Shaping a minibinder against cobalamin adenosyltransferase

The target, cobalamin adenosyltransferase from Pseudomonadota: MASAQTPPPPPPPPPNTAYGAPIGLAQAKKVMAAAEAEAVKNGWSMVIVVMDSADHVVMQEKLDNTQYSALAGAEDKARSALHFKRPTKDLEEVLARGGIGLRYLAFRDAMPVQGGLPLLVDGKIVGSIGVGGGTSVQDGQVAKAGSESLQQDASTLTR

The starting binder: SDEEYRYRKKLFDRMKKIFRMVSREDPDRGDDSFKTKKRIYDRLEARFEAAERRYRRSRRRRRRR

Folding the sequences together gives this model.
Amino acid sequence: MASAQTPPPPPPPPPNTAYGAPIGLAQAKKVMAAAEAEAVKNGWSMVIVVMDSADHVVMQEKLDNTQYSALAGAEDKARSALHFKRPTKDLEEVLARGGIGLRYLAFRDAMPVQGGLPLLVDGKIVGSIGVGGGTSVQDGQVAKAGSESLQQDASTLTR
Amino acid sequence: SDEEYRYRKKLFDRMKKIFRMVSREDPDRGDDSFKTKKRIYDRLEARFEAAERRYRRSRRRRRRR
């Protein structure tokens, strides 16, 4: 039986998921509406940003009473998820390990705080969502709700 | 060296920005993300302060020459 003292596994290799055509406004609105609905359901004040794969902000919403620091934070999380092709939570976990993981602080576009996710259509990254203003876990929950709106509609869009 | 000081300052300044954001967005401060960020911040602060003291001593010695 393996002992509890085995070393932690190495970090996963960088993702090789391809970028796809930039998300259009109609799909960005759907992502935004789902994320907003999740925040409103929970009574959370947040900023939500949707970027496309061409590195442009497509939509931004600041829910009322959200602190202004969340504007830059949400955009930074969206950009980081897009550029690194992975959830910002994964970057947060790498930073938390310390040691060589601290090298992420040297990249200006790394935002290692949960709340940023790539947006996928047909296995390709068409954009990203970033959420700020709540706790890291709350931001991640709202971002997930937004990203999942594309998966649900993928089955209906094939009609 | 000047290069070491600048590198450590860069890392500390970035972590300070991230920690300030997490602190303002997570007032509970009991969240695991906040605690992890605080530990990293404190370590980088200590290392930066040590590097700053070495840098200041080095510059004072050069000025006296």
């Amino acid at each position: 039986m393996a002992s509890a003292q085995t070393p932690p596994p190495p970090p996963p290799p960088p993702p090789n998921t391809a970028y796809g055509a930039p998300i259009g406004l109609a799909q960005a609105k759907k992502v935004m509406a789902a994320a907003e609905a999740e925040a409103v359901k929970n009574g959370w004040s947040m900023v939500i940003v949707v970027m496309d794969s061409a590195d442009h902000v497509v939509m931004q919403e600041k829910l009322d009473n959200t602190q202004y620091s969340a504007l830059a934070g949400a955009e930074d999380k969206a950009r980081s998820a897009l550029h690194f092709k992975r959830p910002t939570k994964d970057l947060e976990e790498v930073l938390a390990r310390g040691g060589i993981g601290l090298r992420y602080l040297a990249f200006r576009d790394a935002m290692p705080v949960q709340g940023g996710l790539p947006l996928l259509v047909d296995g390709k990254i068409v954009g990203s969502i970033g959420v700020g203003g709540g706790t890291s876990v709350q931001d991640g929950q709202v971002a997930k709700a937004g990203s999942e709106s594309l998966q649900q509609d993928a089955s209906t869009l094939t009609r | 060296s000047d290069e070491e000081y600048r590198y450590r300052k860069k890392l500390f300044d970035r972590m300070k920005k991230i920690f300030r954001m997490v602190s303002r967005e997570d007032p509970d401060r009991g969240d695991d993300s906040f605690k992890t960020k605080k530990r990293i911040y404190d370590r980088l602060e200590a290392r930066f302060e040590a590097a700053e003291r070495r840098y200041r001593r080095s510059r004072r010695r050069r000025r006296r020459r």

The binder's two helices lie across a site with a nonpolar middle, including target Leu95, Leu102, Leu105, Met111, Pro112 and Val113. Nearby are charged Lys77, Glu92 and Asp139, and a loop from Gly133 to Thr135. The binder has 65 residues, so every higher number below belongs to the target.

All structures here are predicted, and the binding outcomes are computed from them, not measured. Each design makes swaps in the parent, the best design so far.

The first design combines Arg24Tyr in the first helix with Leu44Phe in the second. Arg24 grazes target Gln67 and Ser69, and Leu44 grazes Leu102 and Leu105. Predicted affinity falls. The model cannot place this variant reliably, so contacts offer no explanation.

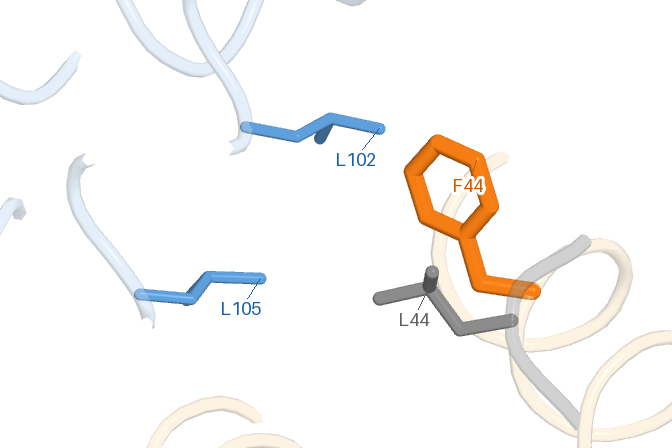
Leu44Phe overlaid on the parent's pose, with the old side chain gray, the new one orange, and target Leu102 and Leu105 blue. In every panel, a dashed line is a polar contact in that particular model; the discussion ignores those that don't recur across predictions.

Next come Arg14Ile, Glu25Gln and Asp31Glu. Arg14 rests against target Leu105 and Arg108 and hydrogen-bonds to the backbone of Phe107, Arg108 and Ala110. Glu25 only skims the target, and loop residue Asp31 has no lasting contact. The design is predicted to bind worse. Its placement is uncertain, but isoleucine's side chain cannot donate hydrogen bonds, a plausible cost.

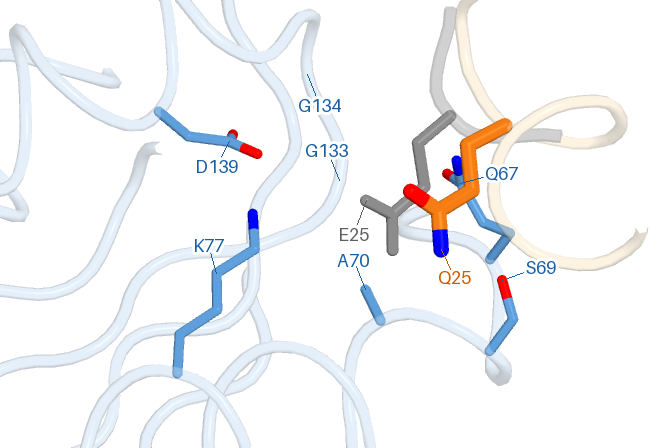
Glu25Gln overlaid on the parent's pose, near target Gln67, Lys77, Gly133 and Asp139.

Lys37His replaces a second-helix lysine that forms a salt bridge with target Glu92. Predicted affinity rises sharply, and this becomes the parent. His37 lies against Glu92 and Val113 and hydrogen-bonds to the backbone of Pro112. Binder Arg39 gains a bond to the Ala96 backbone, while Arg14 loses its bond to Arg108. A compact ring that both packs and hydrogen-bonds seems to suit this spot better than a flexible charge.

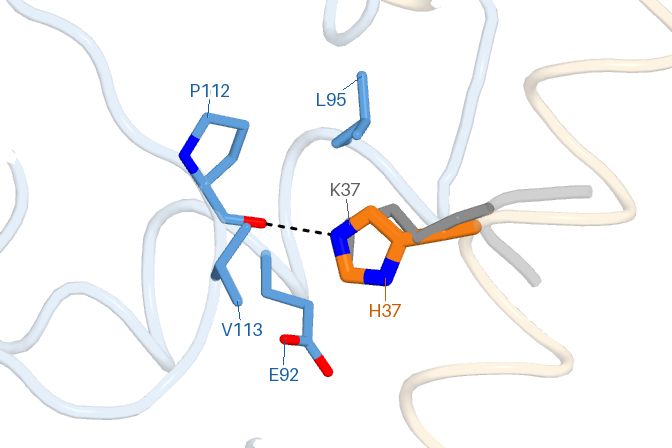
Lys37His among target Glu92, Leu95, Pro112 and Val113.

Met15Arg and Ile40Val alter two residues touching target Leu95; Met15 also meets Leu105, and Ile40 meets Leu102. Predicted affinity decreases steeply, and no dependable pose emerges. Putting a charge among leucines and shortening a nonpolar contact could each be responsible.

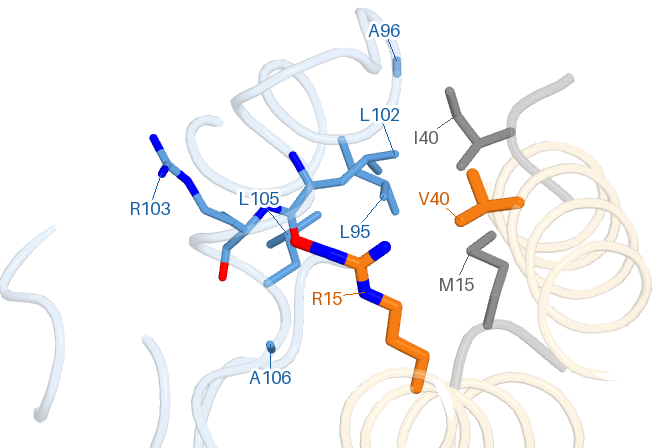
Met15Arg and Ile40Val with target Leu95, Leu102 and Leu105.

Another design carries Ile18Tyr, Ser33Asn and Arg47Val. Ile18 sits on target Pro112, Ser33 hydrogen-bonds to Glu92 and Ser136, and Arg47 brushes Leu102. By the model, it is much less likely to bind. Without a trustworthy structure, crowding by tyrosine and disruption of serine's bonds remain guesses.

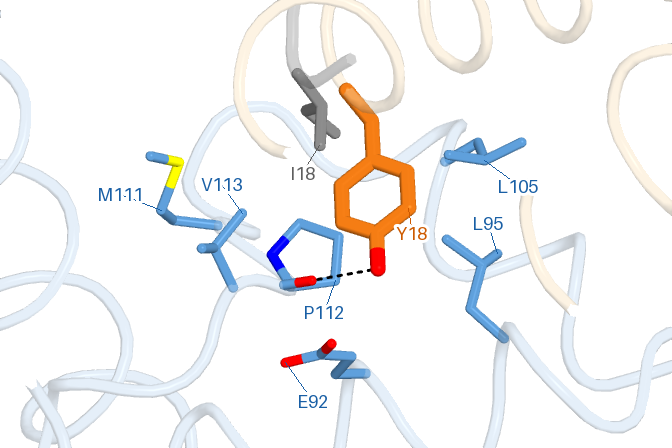
Ile18Tyr beside target Met111, Pro112 and Val113.

Asp31Gly is paired with Leu44Phe. In this parent, Asp31 hydrogen-bonds to target Thr135 and touches Val137, while Leu44 hardly reaches Leu102 and Leu105. The pair is predicted to bind far worse. Phe44 packs against both leucines and His37 against Pro112, but Gly31 holds nothing, and binder Lys10, Arg39 and Ile40 lose contacts. The bulky ring may displace the helices, or glycine may loosen the loop.

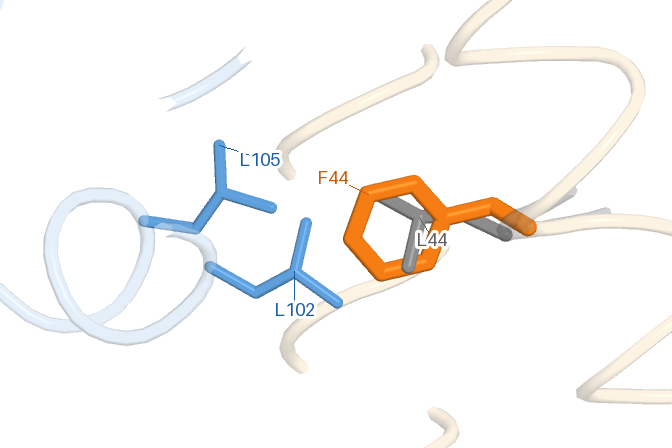
Leu44Phe with target Leu102 and Leu105.

Val22Tyr and Glu25Ala change the end of the first helix. Val22 contacts target Val113; Glu25 now salt-bridges Lys77 and bonds to the Gly133 backbone, close to like-charged Asp139. Predicted affinity decreases. Tyr22 scarcely meets Val113, Ala25 has no stable partner, and binder Met15 leaves Leu95, although Met21 gains Gly73. Tyrosine may fit poorly where valine sat, though the swaps are not separated.

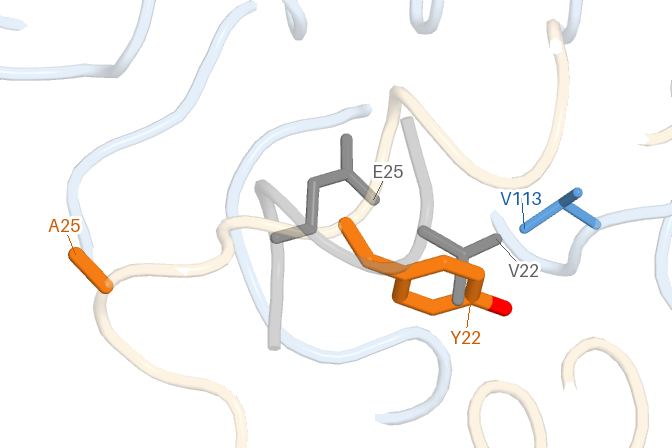
Val22Tyr and Glu25Ala near target Val113, with the parent overlaid on the new pose.

Met21Gly and Arg47Val replace a methionine lying on target Met111 and Val113 and an arginine at the fringe of Leu102. The model rates this design less likely to bind. Neither new residue keeps a target contact. Glycine probably costs both nonpolar packing and helix stability.

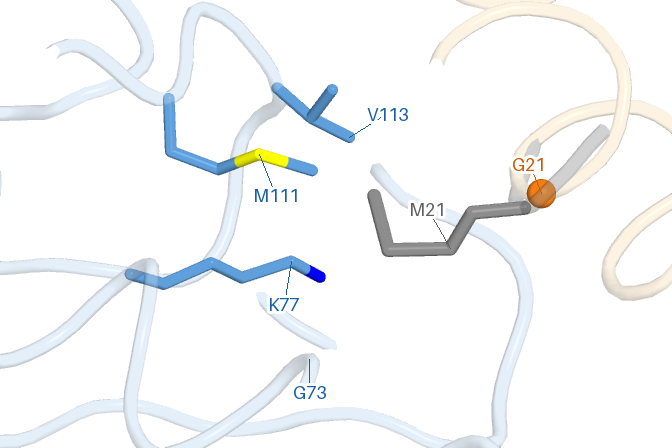
Met21Gly with target Gly73, Lys77, Met111 and Val113.

Ile18Ala, Asp26Glu and His37Tyr come together. Ile18 touches target Pro112, Asp26 touches Thr135, and His37 engages Glu92, Pro112 and Val113. Predicted affinity falls a long way, leaving the pose unresolved. Alanine may be too small to cover Pro112, and tyrosine too long to reproduce histidine's hydrogen bond.

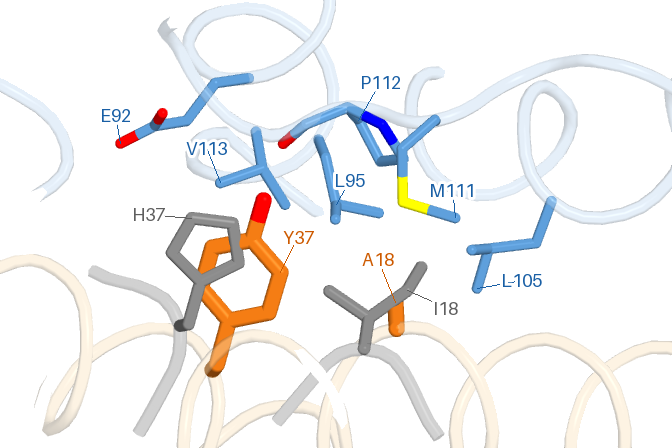
Ile18Ala and His37Tyr around target Glu92, Pro112 and Val113.

Arg14Lys and Met21Tyr both lie in the first helix. Arg14 contacts target Leu105 and the Ala110 backbone, while Met21 covers Met111 and Val113. Predicted affinity increases, and both swaps are carried forward. Lys14 keeps arginine's contacts and adds a bond to the Phe107 backbone. Tyr21 packs against Gly73, Lys77 and Met111. The gain could come from lysine's bonding, the ring's broad surface, or both.

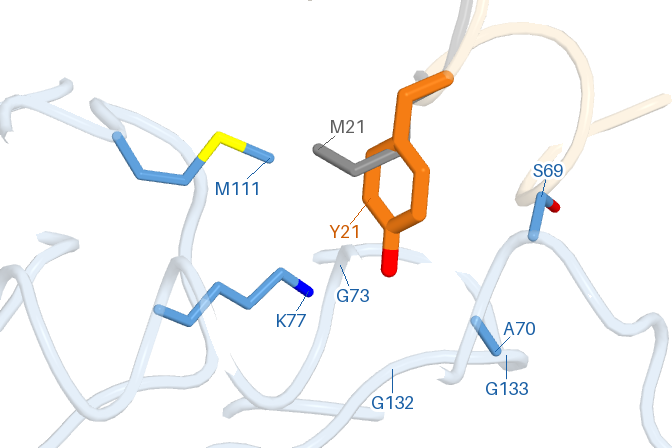
Met21Tyr among target Gly73, Lys77, Met111 and Gly133.

The next design makes Lys10Arg, Glu25Arg and Leu44Gln. Lys10 rests on target Ala106, Glu25 engages Lys77, Gly133 and Gly134, and Leu44 skims Leu102 and Leu105. It is predicted to bind worse. Arg25 bonds to the Gly134 backbone and Gln44 meets Leu102, but Arg10 only grazes Ala106, His37 loses Val113, and the binder's loop trades Thr135 for Ser136. The lost packing may outweigh the additions.

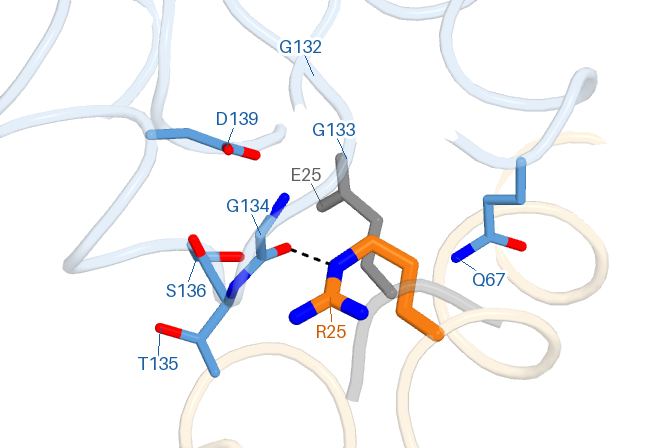
Glu25Arg near target Gly133, Gly134, Thr135 and Ser136.

Glu25Arg alone reverses the charge between target Lys77 and Asp139. Predicted affinity is about unchanged, and the parent stays. Arg25 salt-bridges Asp139 and bonds to Gly134 and Ser136, but sits near positive Lys77, and the binder's loop loses Thr135. These effects appear to cancel, which points to Lys10Arg or Leu44Gln in the preceding decline.

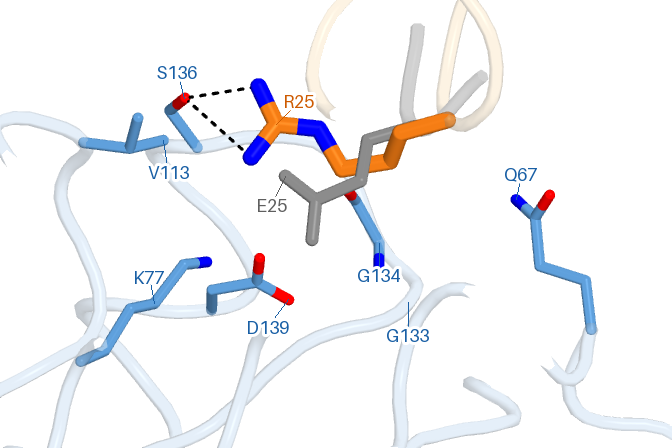
Glu25Arg with target Lys77, Gly134, Ser136 and Asp139.

Met15Ile, Thr36Ile and Arg47Thr follow. Met15 touches target Leu95 and Leu105, Thr36 touches Ala96, and Arg47 brushes Leu102. The design is predicted to bind about as well and is not kept. Ile15 retains only Leu105, Ile36 adds Glu92, and Thr47 sits free. Binder Glu25 exchanges Lys77 for Gln67 and Ser69. Staying nonpolar may be what makes the swap at 15 tolerable.

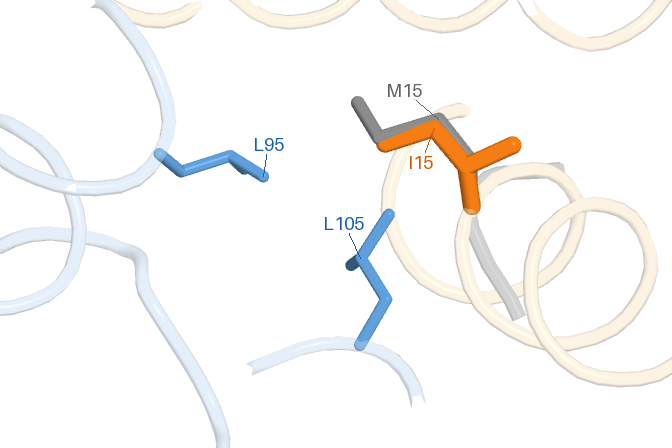
Met15Ile beside target Leu95 and Leu105.

Glu25Val, Pro27Lys and Asp32Arg span the turn between the helices. Glu25 pairs with target Lys77 but lies near Asp139; the other two have no lasting contacts. Predicted affinity rises, making this the parent. Val25 rests on Gly133, Lys27 grazes Gln67, and Arg32 has no steady partner. Binder Tyr21 gains Ser69 and a bond to the Gly133 backbone, while Asp31 loses its Thr135 bond. Valine may relieve repulsion and let tyrosine settle, though the added positive charge could also matter.

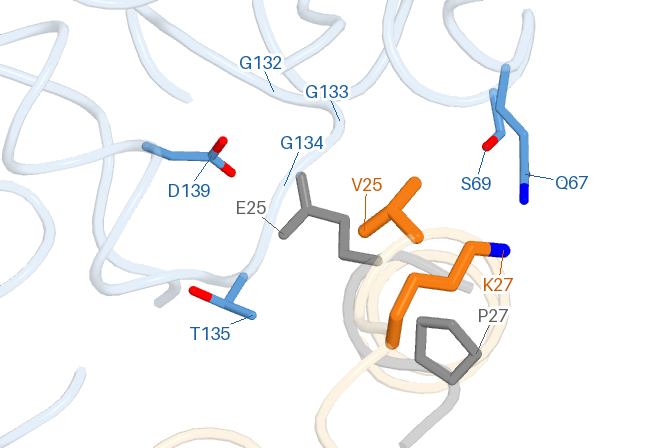
Glu25Val and Pro27Lys near target Gln67, Ser69, Gly133 and Asp139.

In the design with Lys10Thr, Phe34Tyr and Ala51Val, only Lys10 starts with a target contact, to Ala106. Predicted affinity holds roughly level, so the parent remains. Thr10 barely reaches Ala106 and the others stay off the interface, suggesting that lysine's contact is a modest one.

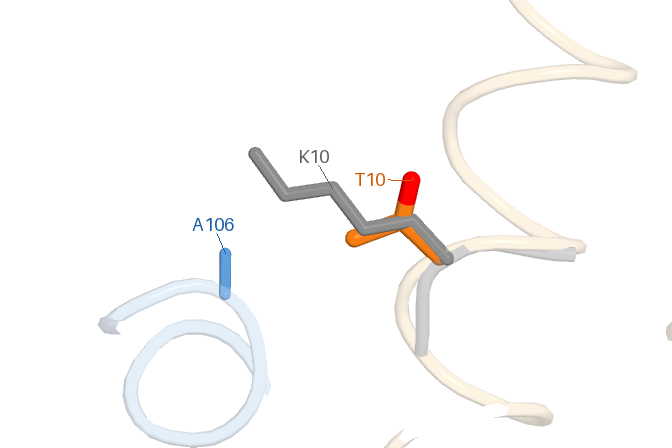
Lys10Thr beside target Ala106.

Arg24Ala trims a residue that leans on target Ser69 and hydrogen-bonds through its own backbone to Gln67. The model finds binding about equally likely, and the swap is not adopted. Ala24 loses Ser69 but keeps the backbone bond, so the long side chain seems dispensable.

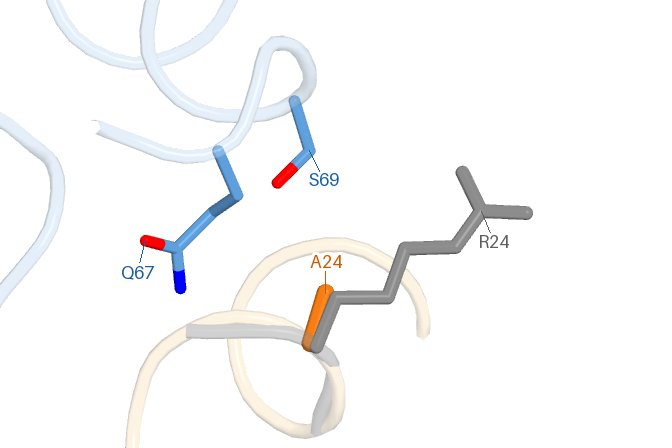
Arg24Ala with target Gln67 and Ser69.

The best design overall carries Arg14Lys, Met21Tyr, Glu25Val, Pro27Lys, Asp32Arg and Lys37His. Its interface is modelled with confidence, and it is predicted to bind far better than the start.

Its sequence: SDEEYRYRKKLFDKMKKIFRYVSRVDKDRGDRSFKTHKRIYDRLEARFEAAERRYRRSRRRRRRR

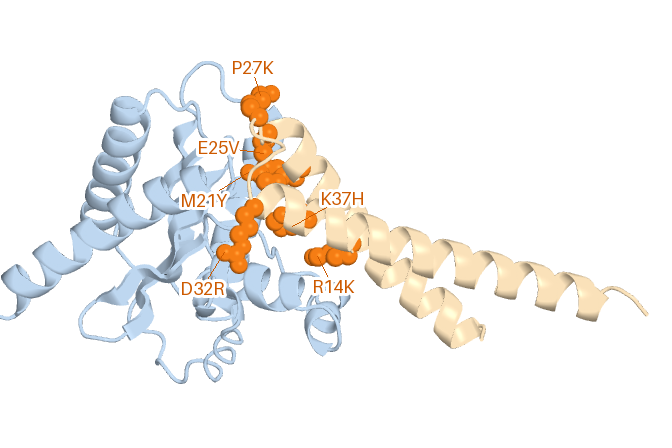
The whole final complex, target pale blue and binder pale orange, with side chains that differ from the start as orange spheres.

Against this target, the predictions most clearly favor histidine at binder position 37, packing on Val113 and bonding to the Pro112 backbone. On evidence from combined swaps, they also favor a hydrogen-bond donor such as lysine at 14, tyrosine at 21, and medium-sized nonpolar side chains at 15, 18, 22 and 40 over the target's leucines, Pro112 and Val113. Serine at 33 keeps its bonds to Glu92 and Ser136. Valine appears to suit 25, where reversing the charge alone brings no predicted gain, and position 24 tolerates alanine.

The predictions disfavor designs that put a charge at 15, glycine at 21 or 31, smaller residues at 18 or 40, or aromatic rings at 18, 22 or 44, although each of these was tried only alongside other swaps.